Reading the interface of a minibinder against a histidine kinase

The starting design is a 64-residue minibinder that rests two helices and nearby loops against a largely helical surface of a histidine kinase from Betaproteobacteria. All structures and effects on binding here are computed estimates, and none has been tested by experiment.

The target sequence, which may be one domain of the kinase: MRVLYIDDDRINSLLFVEACRFAGGVETETAASGAEAMEVVQRWRPDLLVVDLHLPDTNGYALLPALRAQLQAPTLPAFLCTADETALVAGPAQEAGFDGCWSKPVDLQSILAELARRSGHSGLDRN

The starting binder: SLSDEAIAEYLRAVKDRVERERDLRDPSERRKLERFVRKPAREYPRATRVADEFLEVIEELARQ

On the binder's first helix, Y10 lies against target E18, A19, F22 and L108 and hydrogen-bonds to the backbone of target L15. Binder V14, R17 and V18 together cover target L14, L15 and E18, with R17 forming a salt bridge to that glutamate. Loop residue D23 and second-helix E29 of the binder both pair with target R10, while binder K32 pairs with target D9. Binder L33 meets target I11, binder F36 meets target L15, and binder L2 rests on target L108 and Q109.

Every mutation is in the binder, and each variant is made from and compared with the incumbent, the best design so far.

Does A6→S/V14→I damage the interface? No, binding is predicted to hold, and the incumbent stays. In the first helix, S6 sits closer to target F22 than alanine does, and I14 adds target L14 to valine's contacts with L15 and E18. One extra carbon seems to fit here without bringing a clear advantage.

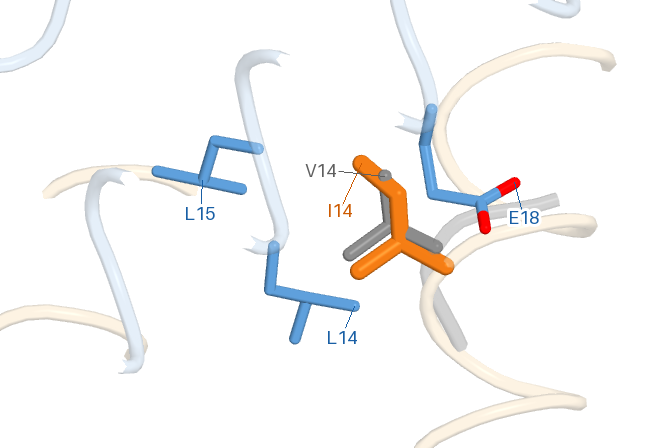
V14→I beside target L14, L15 and E18, with the old side chain gray, the new one orange and target residues blue. Throughout, dashed lines are the polar contacts of just the one model drawn; the description keeps to bonds found in a majority of the models.

Does K32→H/L33→H improve or worsen binding? It greatly worsens predicted binding. The variant has no reliable placement, so its contacts are unknown. Histidine, mostly uncharged yet polar, probably substitutes poorly both for lysine's salt bridge to target D9 and for leucine's hydrophobic contact with target I11.

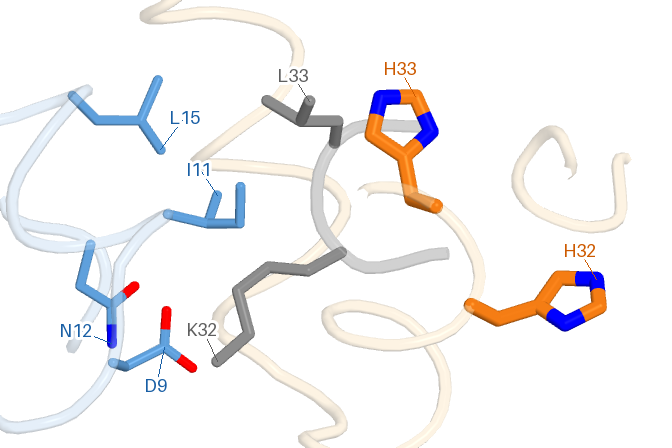
K32→H/L33→H laid onto the earlier pose, near target D9, I11, N12 and L15.

Would R25→K/D26→N count as affinity maturation? No, computed affinity stays flat, and neither mutation is kept. These loop positions make no lasting contact before or after. Target R10 does switch its salt bridge from binder D23 to binder E21, suggesting that it can accept different acidic partners.

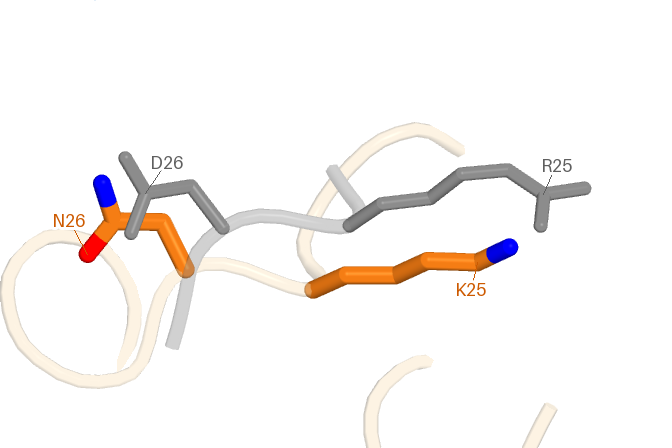
R25→K/D26→N, with no target residue close enough to draw.

Could Y10→K/F36→L give the binder a tighter hold? No, a far looser hold is predicted, and the binding arrangement becomes uncertain. Lysine replaces a ring that spans target E18, A19, F22 and L108, while leucine replaces the ring on target L15. Lost aromatic packing is a plausible cause, though the two effects cannot be separated.

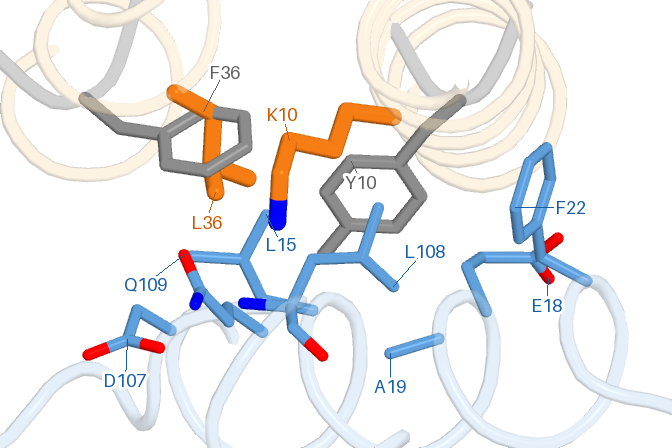
Y10→K/F36→L laid onto the earlier pose, with target residues including L15, E18, F22 and L108.

Is Y10→F/K32→M likely to hurt the interaction? Yes, it is expected to hurt. F10 preserves the ring contacts but lacks the hydroxyl that bonds to the backbone of target L15. M32 gives up the salt bridge to target D9 and moves toward target N12, K104 and P105. New packing appears elsewhere, but apparently does not repay the lost polar interactions, which also include binder D23's bridge to target R10.

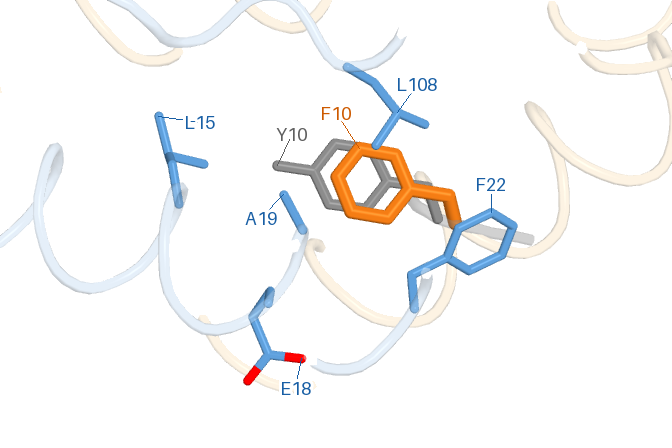
Y10→F among target L15, E18, A19, F22 and L108.

How should V14→A/D23→N rank against the incumbent? Far below it in predicted binding, with no dependable model of the complex. Alanine offers less surface to target L15 and E18, and asparagine lacks the charge that pairs with target R10. Since R25→K/D26→N tolerates a shift in that pairing, the shrunken position 14 is the stronger suspect, though unproven.

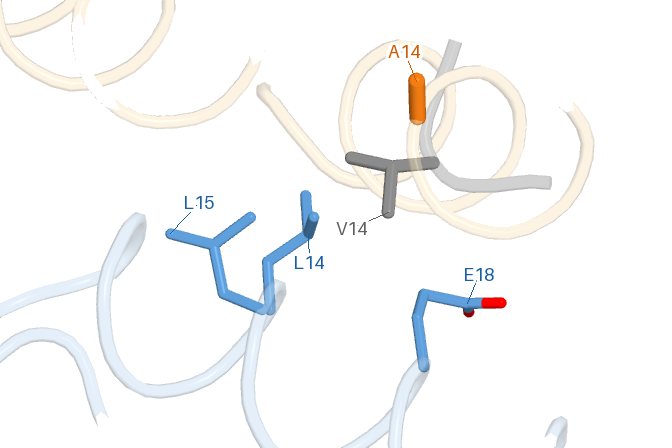
V14→A laid onto the earlier pose, beside target L14, L15 and E18.

Does S1→T/L24→Q damage the interface? Yes, predicted binding suffers badly, and the binder cannot be placed with confidence. Originally S1 only grazes target Q109, and loop residue L24 only grazes target R10 and I11. Such light contacts do not explain so large a loss.

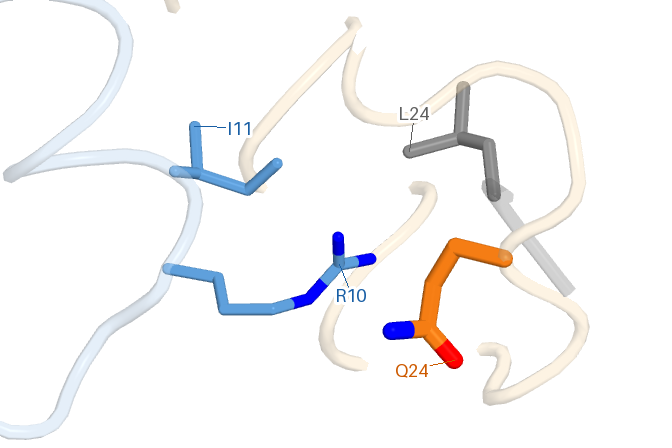
L24→Q laid onto the earlier pose, near target R10 and I11.

Does L24→Q/E29→L improve or worsen binding? It worsens it sharply in the model, again leaving the new contacts uncertain. Leucine cannot reproduce E29's salt bridge to target R10. However, both variants carrying Q24 fare badly, so the loop mutation may contribute, perhaps by changing the loop's shape.

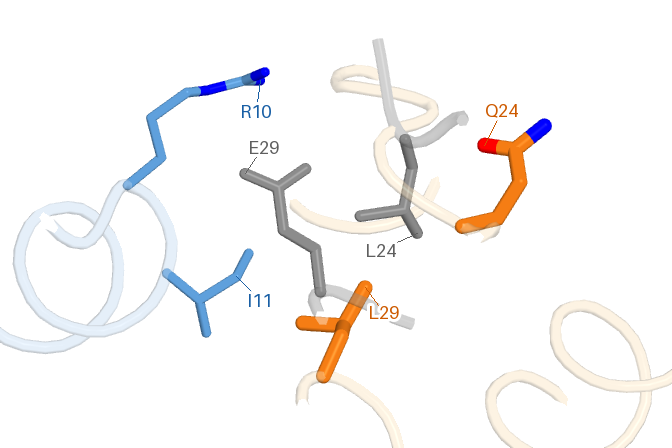
L24→Q/E29→L near target R10 and I11.

Would R12→P/F36→Y mature affinity? No, predicted affinity erodes severely, and no trustworthy arrangement emerges. R12 has no persistent target contact, but it lies within the first helix, where proline would remove a backbone hydrogen bond and could distort the binding face. That possibility obscures any effect of adding a hydroxyl to the ring on target L15.

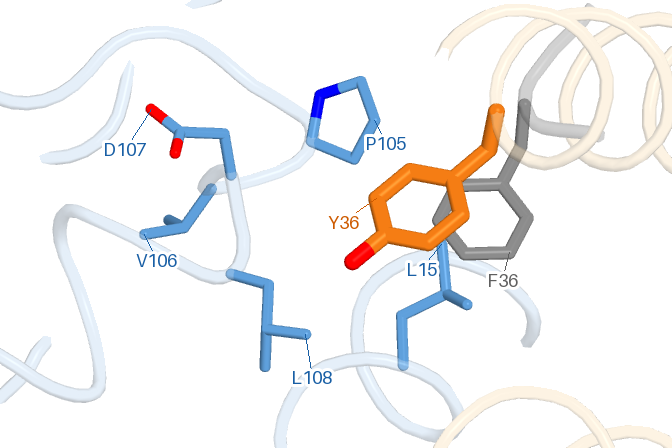
F36→Y with target L15, P105, V106, D107 and L108.

Could A13→G/R22→M give a tighter hold? Yes, a tighter hold is predicted, and this variant becomes the incumbent. Loop residue R22 has no stable partner, whereas M22 settles against target R10, I11 and L14. A flexible, uncharged side chain plausibly suits this hydrophobic patch beside a positive charge. G13 only brushes target E18 and R21, so methionine is the likelier contributor, although it is not tested alone. The gain comes even as binder D23 loses both its salt bridge and its backbone hydrogen bond to target R10.

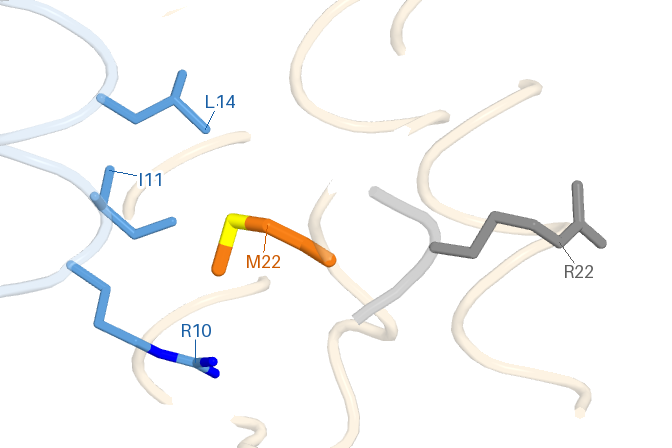
R22→M beside target R10, I11 and L14.

Is D26→N/P27→E likely to hurt the interaction? No, the modeled interaction stays about the same, and the incumbent is retained. Both positions, where the loop enters the second helix, remain out of steady contact with the target, which probably explains their tolerance.

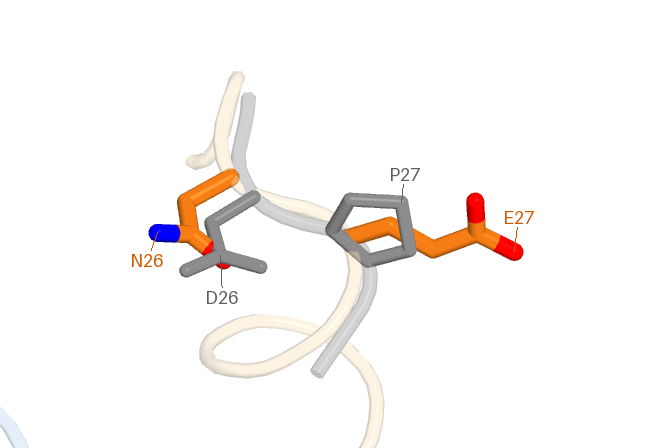
D26→N/P27→E, with no target residue near enough to show.

How should L24→K/F36→I rank against the incumbent? Far below it, by prediction. K24 loses leucine's light touch on target I11 and brings positive charge to a loop near target R10. I36 still meets target L15 and also reaches P105, so simple loss of contact explains little. The added charge or the exchange of a flat ring for a branched side chain may be responsible.

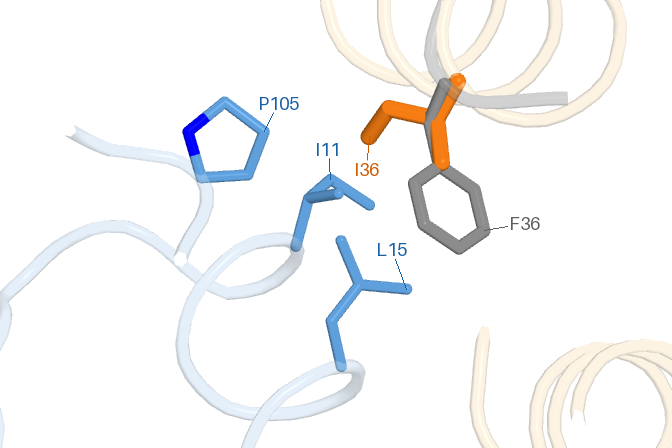
F36→I near target I11, L15 and P105.

Does L2→F/E21→R damage the interface? Yes, binding is expected to suffer greatly. Near the binder's N-terminus, F2 keeps target Q109 but leaves L108 for L112 and L124, suggesting that the ring does not fit leucine's site. R21 loses a faint contact with target L14 and reverses a charge within reach of target R10, which could also be costly.

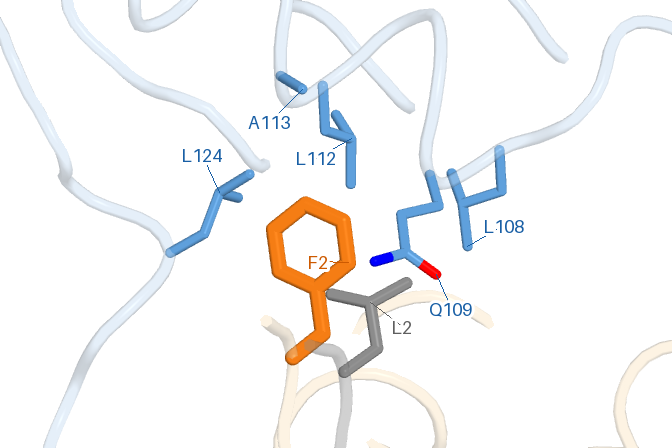
L2→F with target L108, Q109, L112, A113 and L124.

Does R17→K/F36→V improve or worsen binding? It worsens predicted binding. K17 stays against target L14 but loses the salt bridge to target E18, so conserving charge need not conserve an interaction. Arginine's longer reach and broad tip may be needed. V36 still touches target L15, but with a smaller side chain, and may share the blame.

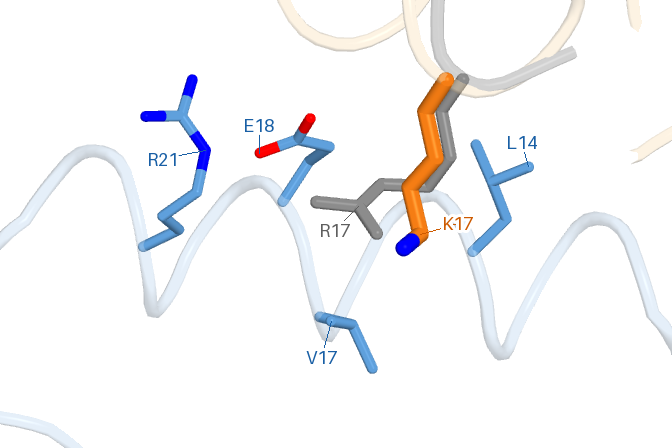
R17→K near target L14, V17, E18 and R21.

Would V14→M/F36→M be an affinity-maturing change? No, computed affinity falls steeply. M14 keeps target E18 but trades L15 for L14, while M36 spreads across target I11, L15 and P105. Contacts remain plentiful, yet two flexible chains may enclose target L15 less snugly than a compact valine and a rigid ring.

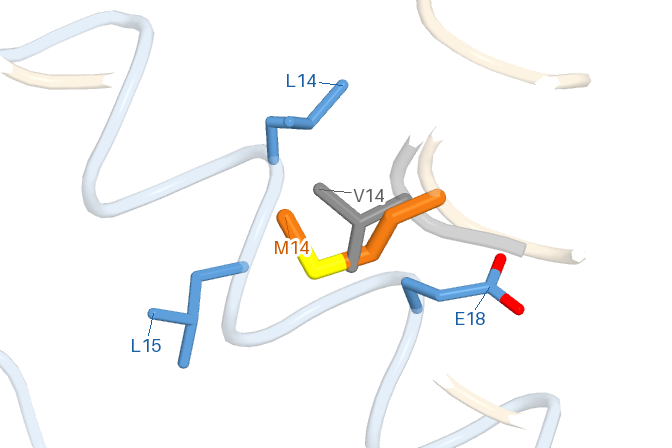
V14→M beside target L14, L15 and E18.

Could L2→T/V18→I tighten the hold? No, the modeled hold is much looser. The shorter, more polar T2 scarcely reaches target L108 and Q109. I18 stays on target L14, but binder M22 loses its contact with target I11, possibly through crowding. Hydrophobic packing thus appears to weaken at two separate sites.

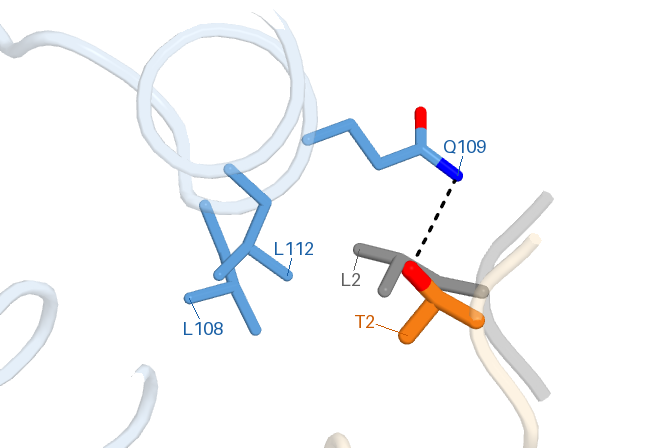
L2→T near target L108, Q109 and L112.

Is F36→Y/P40→L likely to hurt the interaction? No, it is predicted to help, and both mutations pass into a new incumbent. Y36 keeps the ring on target L15, adds packing with target P105 and hydrogen-bonds to the backbone of target V106. Loops often leave backbone groups free for such a partner. L40, like the proline before it, makes no sustained contact, but may steady the second helix, so the credit cannot be divided. The result also suggests that proline is the main problem in R12→P/F36→Y.

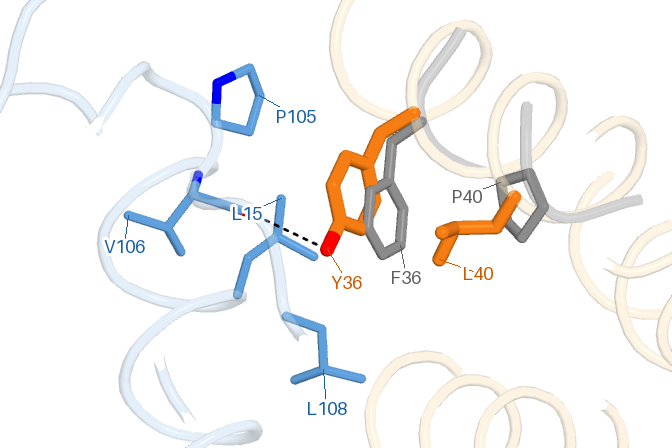
F36→Y/P40→L with target L15, P105, V106 and L108.

How should I7→F/V18→Y rank against the incumbent? Far below it in computed binding. Both first-helix rings gain contacts: F7 lies on target L108 and Q109, where isoleucine only skims L108, and Y18 reaches target I11 as well as L14. But binder Y36 loses its hydrogen bond to target V106, suggesting that the extra bulk shifts how the binder sits.

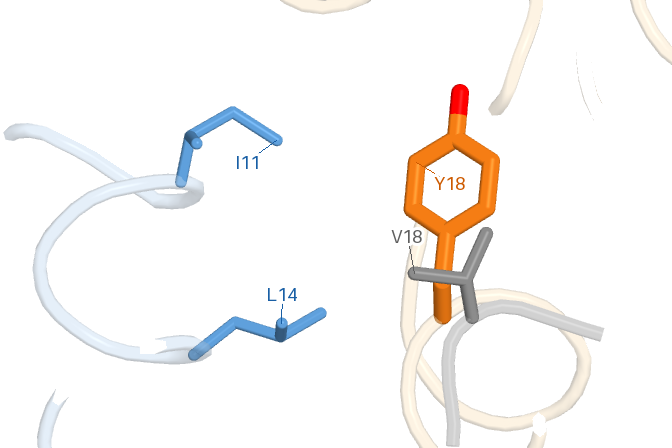
V18→Y beside target I11 and L14.

Does I7→G/L24→Y damage the interface? Yes, predicted binding suffers. Y24 engages target R10 and I11 more fully than leucine, while G7 gives up a slight contact with target L108 and may loosen the first helix. Binder E43 also comes near target D107, bringing two negative charges together. These costs may outweigh the added packing.

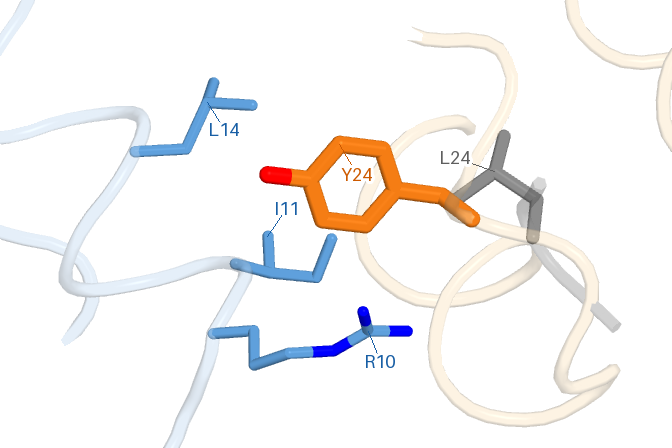
L24→Y near target R10, I11 and L14.

The best design overall carries A13→G/R22→M/F36→Y/P40→L. It has a confidently modeled interface and is predicted to bind far better than the start.

Its sequence: SLSDEAIAEYLRGVKDRVEREMDLRDPSERRKLERYVRKLAREYPRATRVADEFLEVIEELARQ

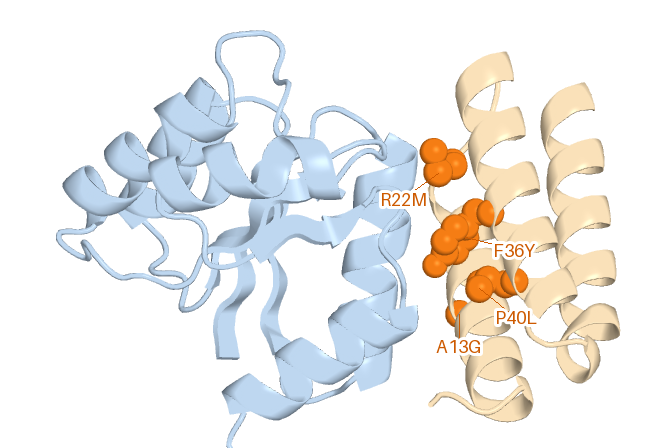
The whole final complex, with the target pale blue, the binder pale orange and the side chains changed by A13→G/R22→M/F36→Y/P40→L as orange spheres.

The predictions favor a binder that covers target I11, L14 and L15 with well-sized hydrophobic side chains: methionine at binder position 22, valine or isoleucine at 14, valine at 18 and leucine at 33. They also favor binder L2 against target L108, and binder L24 in the loop despite its slight contact. Tyrosines at binder positions 10 and 36 each combine ring packing with a hydrogen bond to the target's backbone. Around them, binder R17, E29 and K32 complement the charges of target E18, R10 and D9, respectively, whereas the salt bridge from binder D23 appears dispensable.

Because the mutations come in pairs, these preferences are inferences. Within that limit, the predictions tolerate change at binder positions 25 to 27, and argue against proline inside the first helix, loss of the rings at 10 and 36, polar residues at 2, 24 or 33, extra bulk at 18, and trading the tyrosines' hydrogen bonds or the three retained salt bridges for more packing.